# Shaping a minibinder against a bacterial YCII-related domain-containing protein

Target sequence: MTRLILFLSMLFLAACNQPASVEETTTTETEASGPSGYDPELAKELGADPYGMKQYVMAFLKAGPTRSQDSLEAAQLQRAHLDNITRLAEEGKLVLAGPFMDDGEVRGIYVFDVQTIEEAEALTASDPSIQAGRLVMELHPWYGSAALMKLNALHAAVAKEKI

Starting minibinder, 92 residues: GLSPEEQAERRRRRRERYRRALDRFVEDVEENGGLSDEELESLEEFREDFLRTLFWSFDMTDDEFEDYLEALFKEYGFDFDDREDFEDFLDQ

Here is the predicted structure of the unmutated complex.
């Protein structure tokens, strides 16, 4: 319970005790070669808070309780799910996706650029696999780097083969 | 049957086998076809759909996954004579 509060208090005190260290970085860090330069226009573009972070919703994708579909219907629902996820990525609402490669209960993650669980539920309400109960998403508010907003563009630059 | 670890290994080998089958198929089509620009774009889209499914198929049984792949091939105009021929192709 209170360990987070104590951590934040100690962090603030440390930051207050080091203001002189911050000033010396402004005089010497004009060099462009390092990633030390804060870019306020980029931070604003990406919706970054003062720590470079942003609120998202993370979804853990799991098998849902309704598994009565025959093989052809299950295949059609999976195709519809992937098409819906691709659409959300194209609309800029899905900023990170990745399947787990092990056989755990959680099969993959999605990170949505929305602020609340209710907003994330609205994004996936029309997904036929979710509607049929074949897939379920466990949704969590998630604090992550605002740099994720550029991930899809960077991925295009490093992927020889698209997926 | 198989332990959970053995089942995971079997699924991993299946994914690798299907990836190799895709690579062989795409190569054969490119080498043997005088493909138009539109047909080459369609082949790339097919390849992308196949790979996306391959990585996100964790909830599917073998039969469901094979039904998915057969339907995907048919959608892009790549029919097999019957299911046994398709399964043999995947097992190369």
């Amino acid at each position: 319970m209170t360990r987070l509060i104590l951590f934040l208090s100690m962090l603030f005190l440390a930051a207050c005790n080091q203001p002189a260290s911050v000033e010396e970085t402004t005089t010497t860090e004009t060099e462009a070669s390092g990633p030390s330069g804060y870019d306020p226009e980029l931070a604003k573009e990406l919706g970054a808070d003062p720590y470079g972070m942003k609120q998202y919703v993370m979804a853990f994708l799991k098998a849902g309780p309704t598994r009565s579909q025959d093989s052809l219907e299950a295949a059609q629902l999976q195709r519809a799910h992937l098409d819906n996820i691709t659409r959300l990525a194209e609309e800029g609402k899905l900023v990170l996706a990745g399947p787990f490669m092990d056989d755990g209960e959680v099969r993959g993650i999605y990170v949505f650029d929305v602020q609340t669980i209710e907003e994330a539920e609205a994004l996936t309400a029309s997904d036929p696999s979710i509607q049929a109960g074949r897939l379920v998403m466990e949704l969590h508010p998630w604090y992550g780097s605002a740099a994720l907003m550029k991930l899809n563009a960077l991925h295009a630059a490093v992927a020889k083969e698209k997926i | 049957g198989l332990s959970p670890e053995e089942q995971a290994e079997r699924r991993r080998r299946r994914r690798e086998r299907y990836r190799r089958a895709l690579d062989r198929f795409v190569e054969d089509v490119e080498e043997n076809g005088g493909l138009s620009d539109e047909e080459l774009e369609s082949l790339e889209e097919f390849r992308e759909d196949f790979l996306r499914t391959l990585f996100w198929s964790f909830d599917m049984t073998d039969d469901e996954f094979e039904d998915y792949l057969e339907a995907l091939f048919k959608e892009y105009g790549f029919d097999f004579d019957d299911r046994e021929d398709f399964e043999d192709f995947l097992d190369q």

The site on this YCII-related domain-containing protein includes a helix bearing Gln78, Arg79 and Leu82, strands bearing Leu61, Pro99, Arg107 and Tyr110, and an acidic loop at Asp102 and Asp103. The binder meets it with three helices and a central loop joining the second and third.

All structures and binding outcomes here are computational estimates, and none has been measured. Each round mutates the working design, meaning the best one so far, and is compared with it.

## The central loop and the flanking salt bridges

Round 1 combines Arg47 to Gly, Asp59 to Gly, Glu64 to Lys and Glu75 to Asp. The original residues form salt bridges with target Glu161, Arg107, Arg134 and Arg79, respectively. This variant is predicted to bind far less strongly and is dropped. It has no reliably modelled placement on the target. Disrupted charge pairs and glycine's flexibility could both contribute, but no single mutation can be blamed.

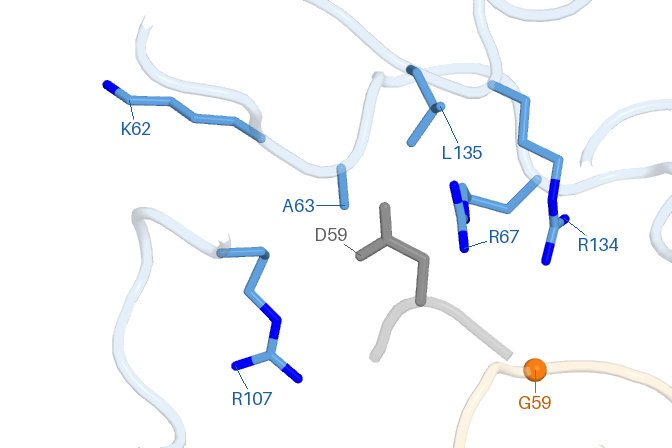
Asp59 to Gly, laid onto the earlier pose, with the old residue gray, the new one orange and target residues, including Arg67, Arg107 and Arg134, blue. These views use one predicted model apiece and draw its polar contacts as dashes; the discussion ignores those that don't recur across predictions.

Round 2 changes Asp59 to Val. Besides pairing with target Arg107, the aspartate touches Ala63 and makes backbone hydrogen bonds to Arg67 and Arg134. The mutation is predicted to make the binder far more potent at binding, and it is kept. The pose shifts: Val59 rests against target Lys62, Ala63 and Leu135, while binder Pro4 and Gln7 reach the acidic loop. Despite the nearby arginines, this spot seems to suit a compact, uncharged side chain, which costs less to bury than a carboxylate.

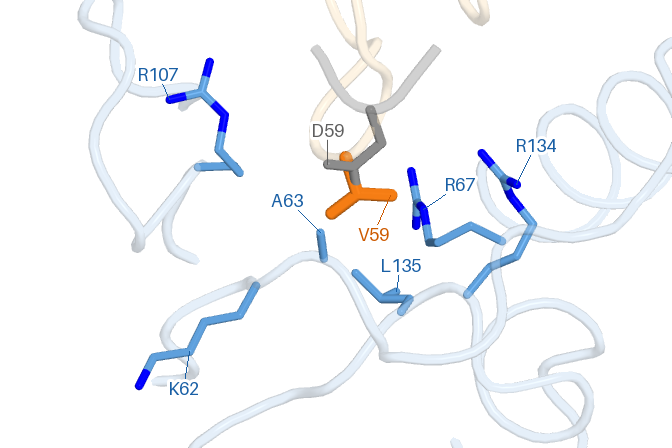
Asp59 to Val among target Lys62, Ala63, Arg107 and Leu135.

Round 3 makes Arg15 to His, Asp49 to Lys, Phe58 to Tyr and Glu75 to Leu. Arg15 touches target Met101, Phe58 lies on the target's strands, and both acids pair with target Arg79. Predicted recognition of the target is far poorer, so the working design stands. No dependable pose emerges. Removing both partners of target Arg79 while placing a positive charge nearby is a plausible cause, though it is not isolated.

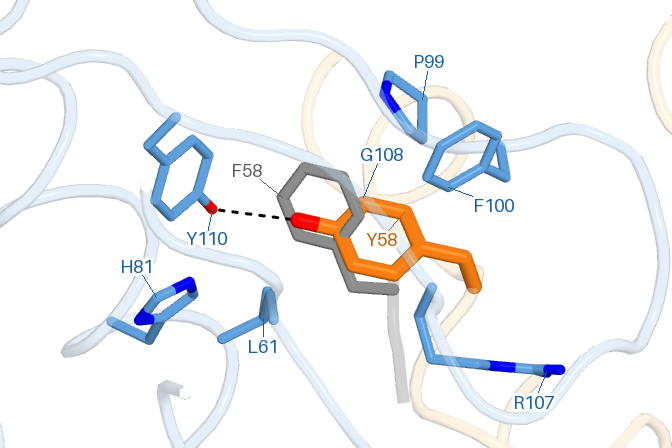
Phe58 to Tyr beside target Leu61, Pro99, Arg107 and Tyr110.

Round 4 changes Met60 to Asn, replacing a side chain that leans on target Gln78. With this mutation, affinity is expected to increase, and it joins the working design. Asn60 hydrogen-bonds to the backbone of target Asp103 and touches Arg107, while binder Tyr68 gains a hydrogen bond to target Arg134. The short amide may help by giving the loop a polar attachment that methionine lacks.

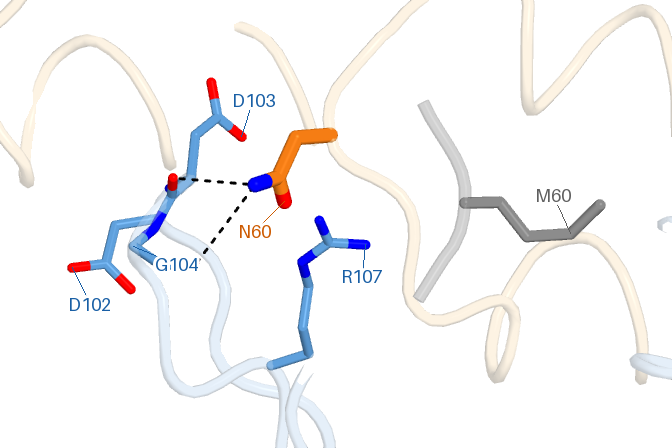
Met60 to Asn near target Asp103 and Arg107, with the old binder laid onto the new pose.

Round 5 brings Pro4 to Arg, Ser57 to Pro, Phe58 to Tyr and Thr61 to Asp. Pro4 touches target Asp102, Ser57 grazes target Gln78, Phe58 sits among target Leu61, His81, Pro99 and Tyr110, and Thr61 has no lasting contact. The variant is predicted to bind more strongly, and all four mutations carry forward. Arg4 forms a salt bridge with target Asp102, Pro57 a backbone hydrogen bond with target Gln78, and Tyr58 a hydrogen bond with target Tyr110. Any of these could help, as could a loop stiffened by proline.

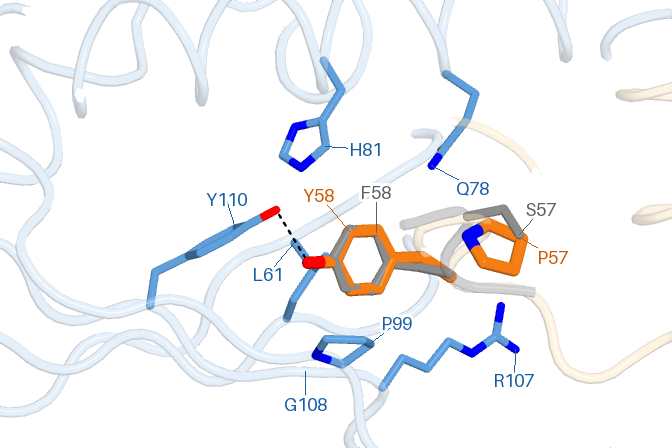
Phe58 to Tyr and Ser57 to Pro with target Gln78, His81 and Tyr110.

## Along the target helix and its neighboring strands

Round 6 changes Tyr68 to Val in the binder's third helix. The tyrosine covers target Ala74, Ala75 and Gln78 and hydrogen-bonds to Arg134. The mutation is expected to weaken binding and is set aside. Val68 touches only the two alanines, and binder Tyr58 loses contact with target Pro99 and its backbone bond to Arg107. With the loop as it stands, the longer side chain may help hold the interface in place.

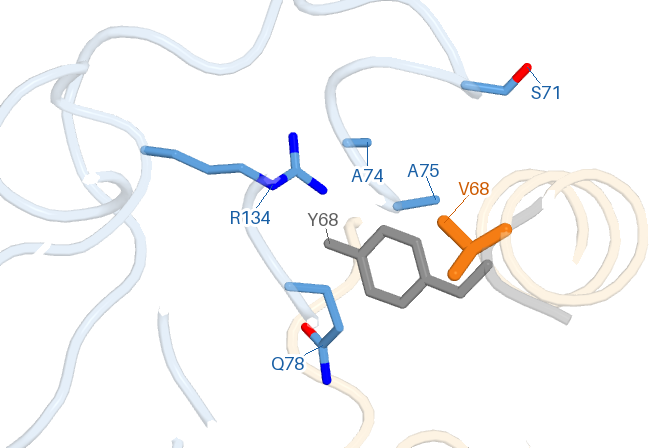
Tyr68 to Val facing target Ala74, Ala75, Gln78 and Arg134.

Round 7 changes Pro57 to Lys, at a loop position whose backbone bonds to target Gln78. Modelled recognition is far poorer, and proline stays. Lys57 touches Gln78 but brings its positive charge close to target Arg134, and binder Trp56 also loses its backbone bond to Gln78. Charge repulsion and a looser loop are both likely contributors.

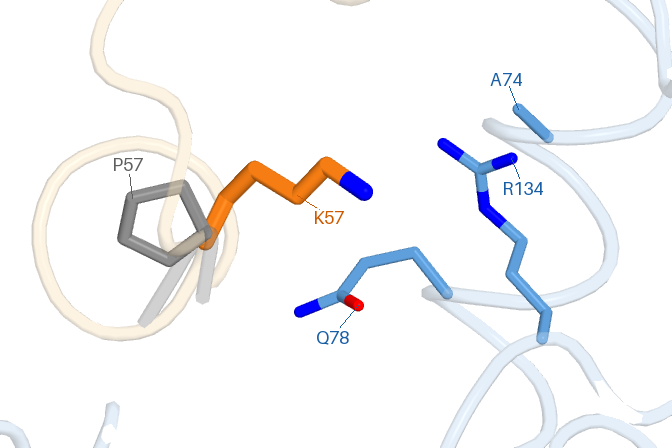
Pro57 to Lys near target Ala74, Gln78 and Arg134.

Round 8 changes Tyr58 to Ile. The ring nestles among target Leu61, His81, Pro99 and Arg107 and hydrogen-bonds to Tyr110. Affinity is expected to decrease, so tyrosine is retained. Ile58 keeps the backbone bond to target Arg107 and reaches Gln78 and Leu135, but gives up Pro99 and Tyr110. A flat ring appears to span this pocket better than a shorter, branched side chain.

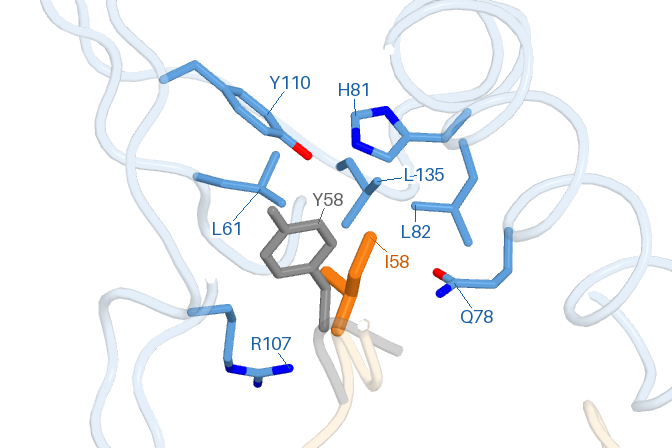
Tyr58 to Ile among target Leu61, His81, Arg107 and Tyr110, with the old binder laid onto the new pose.

Round 9 combines Glu41 to Asp, Trp56 to Ala, Asn60 to Ile and Tyr68 to Val. Glu41 makes no persistent contact, while Trp56 spreads over target Leu82, Ala97, Gly98, Pro99 and Ile163. Asn60 bonds to the acidic loop, and Tyr68 lies along the target helix. The variant is computed to bind more strongly and becomes the working design.

Ala56 keeps the contact with target Leu82 and the backbone bond to Gln78. Ile60 settles on target Ala74 and Gln78, and Val68 on target Ser71 and Ala75. Binder Tyr58 trades its hydrogen bond to target Tyr110 for one to the Gly98 backbone, perhaps using room the tryptophan vacates. Since Val68 alone is unfavorable in round 6, the gain may reflect a joint repacking.

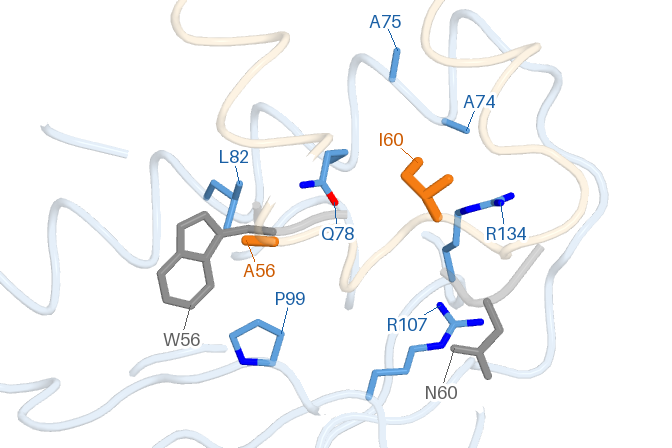
Trp56 to Ala and Asn60 to Ile with target Ala74, Gln78, Leu82 and Pro99.

## The binder's first and second helices

Round 10 changes Gln7 to Asn. The glutamine touches target Asp102 and Asp103 and hydrogen-bonds to the latter's backbone. The mutation is predicted to leave the binder about equally potent and is not adopted. Asn7 keeps that bond, while binder Arg11 exchanges its salt bridge to Asp103 for packing on both aspartates. Either amide seems adequate here.

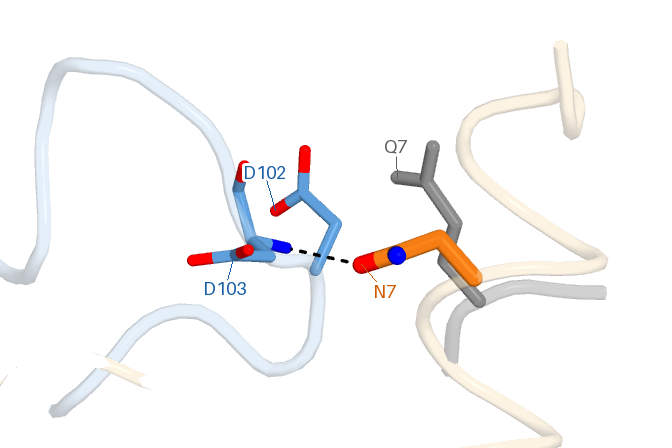
Gln7 to Asn beside target Asp102 and Asp103.

Round 11 changes Gln7 to Tyr, at the same contact with the acidic loop. Computed recognition is essentially intact, and glutamine remains. Tyr7 touches both target aspartates without the hydrogen bond. Binder Arg10 and Arg11 lose their salt bridges to target Asp103, though Arg11 gains a bond to the backbone of target Phe100. This edge of the interface apparently tolerates several arrangements.

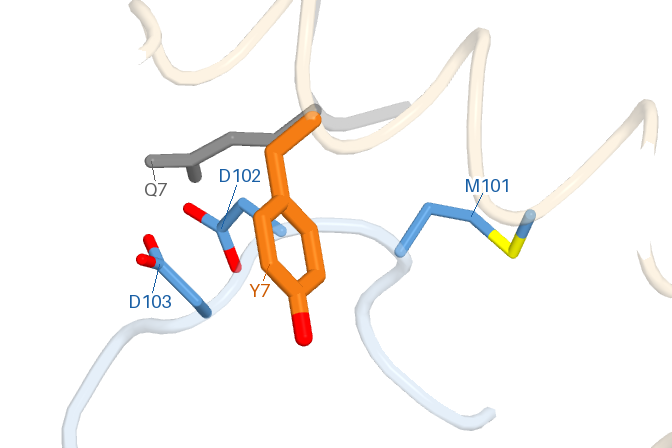
Gln7 to Tyr beside target Met101, Asp102 and Asp103.

Round 12 changes Glu44 to Asp, at a second-helix position with no consistent target contact. Affinity is expected to stay put, and the working design is unchanged. Asp44 also finds no steady partner and carries the same charge, which likely explains the indifference.

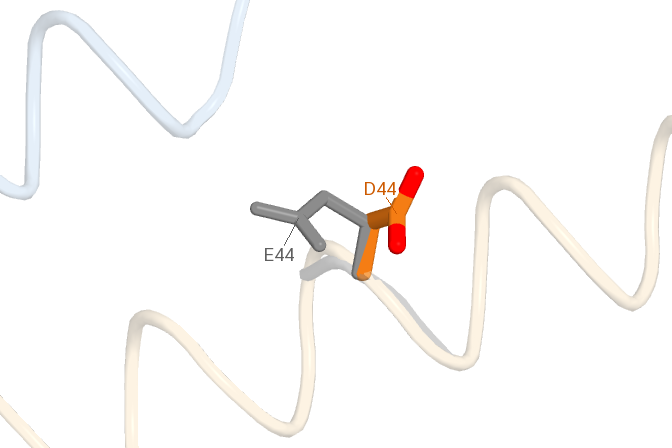
Glu44 to Asp, with no target residue near enough to draw.

## The central loop around target Gln78 and His81

Round 13 makes Phe55 to Met, Tyr58 to His, Asp61 to Gln and Val68 to Phe. Phe55 rests on target Ile163, Tyr58 fills its pocket, Asp61 now pairs with target Arg67 and Arg107, and Val68 touches target Ser71 and Ala75. The variant is predicted to bind far less strongly and is discarded. Met55 only brushes target Pro99, and Gln61 touches target Arg67 with neither salt bridge. His58 hydrogen-bonds to target His81 and Tyr110 but loses Leu82 and Gly98, while Phe68 lies on the target helix. Lost charge pairing and thinner nonpolar packing may outweigh the new bonds, but the effects cannot be separated.

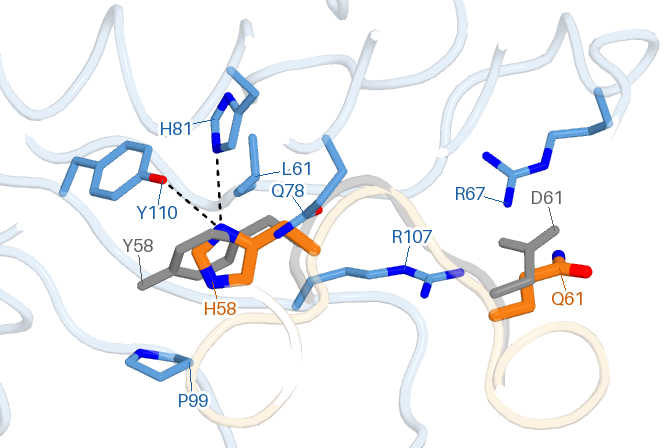
Tyr58 to His and Asp61 to Gln with target Arg67, His81, Arg107 and Tyr110.

Round 14 changes Pro57 to Gln, where the proline now only skims target Gln78. The mutation is expected to make the binder less potent and is not kept. Gln57 makes glancing contact with target Gln78 and Arg107, and binder Tyr58 loses its bond to target Gly98. As in round 7, proline's value seems to lie in shaping the loop for its neighbors.

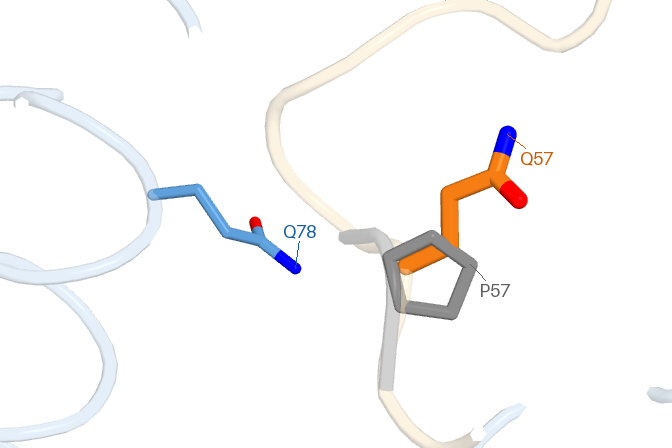
Pro57 to Gln next to target Gln78.

Round 15 changes Val59 to Thr. The valine now sits against target Leu77, Gln78, His81, Ser129 and Arg134. Predicted recognition is about the same, and valine stays. Thr59 keeps the backbone bonds to target Gln78 and Arg134, adds a side-chain hydrogen bond to Gln78, and touches His81 and Leu135. Threonine has nearly valine's shape, which suggests that a small, branched, uncharged residue is what matters.

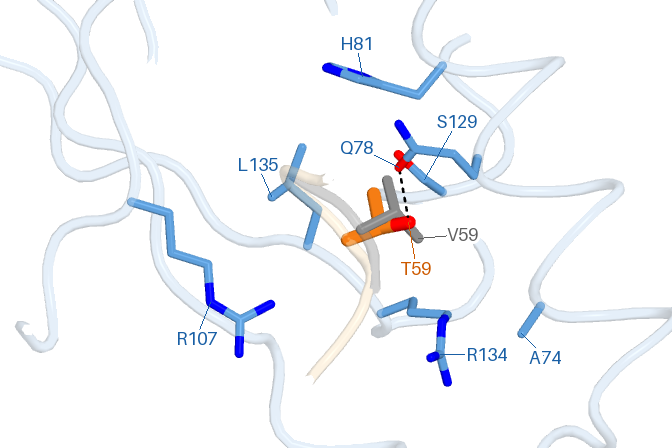
Val59 to Thr among target Gln78, His81, Arg134 and Leu135.

## The resulting interface

The best design overall comes from round 9 and is predicted to bind far better than the start, with a confidently modelled interface. It carries Arg4, Asp41, Ala56, Pro57, Tyr58, Val59, Ile60, Asp61 and Val68.

Final sequence: GLSREEQAERRRRRRERYRRALDRFVEDVEENGGLSDEELDSLEEFREDFLRTLFAPYVIDDDEFEDVLEALFKEYGFDFDDREDFEDFLDQ

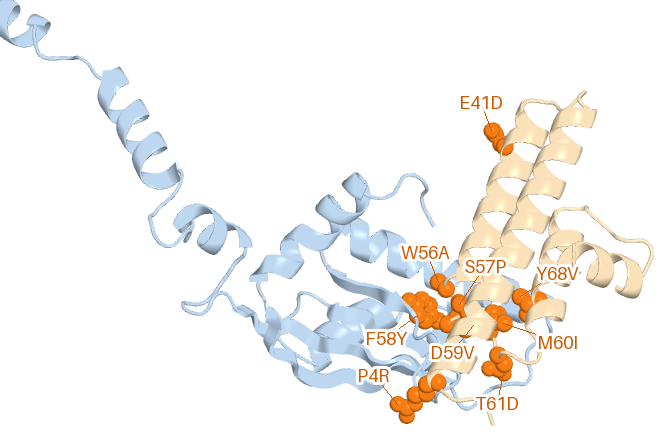
The final complex, with the target pale blue, the binder pale orange and side chains that differ from the start as orange spheres.

The predictions favor a binder anchored by its central loop: proline at 57, a large aromatic ring at 58 reaching the target's strands, and valine or threonine at 59. Alanine at 56, isoleucine at 60 and valine at 68 are supported only in combination.

Around that core, the favored design matches the target's charges, with acids at binder positions 49, 61, 64 and 75 facing target arginines, and first-helix arginines facing the acidic loop. None of these pairs is tested alone. Binder positions 7 and 44 tolerate the substitutions tried. The predictions argue against aspartate at 59, isoleucine at 58, flexible residues at 57 (especially lysine), and sets of mutations that strip away several salt bridges at once.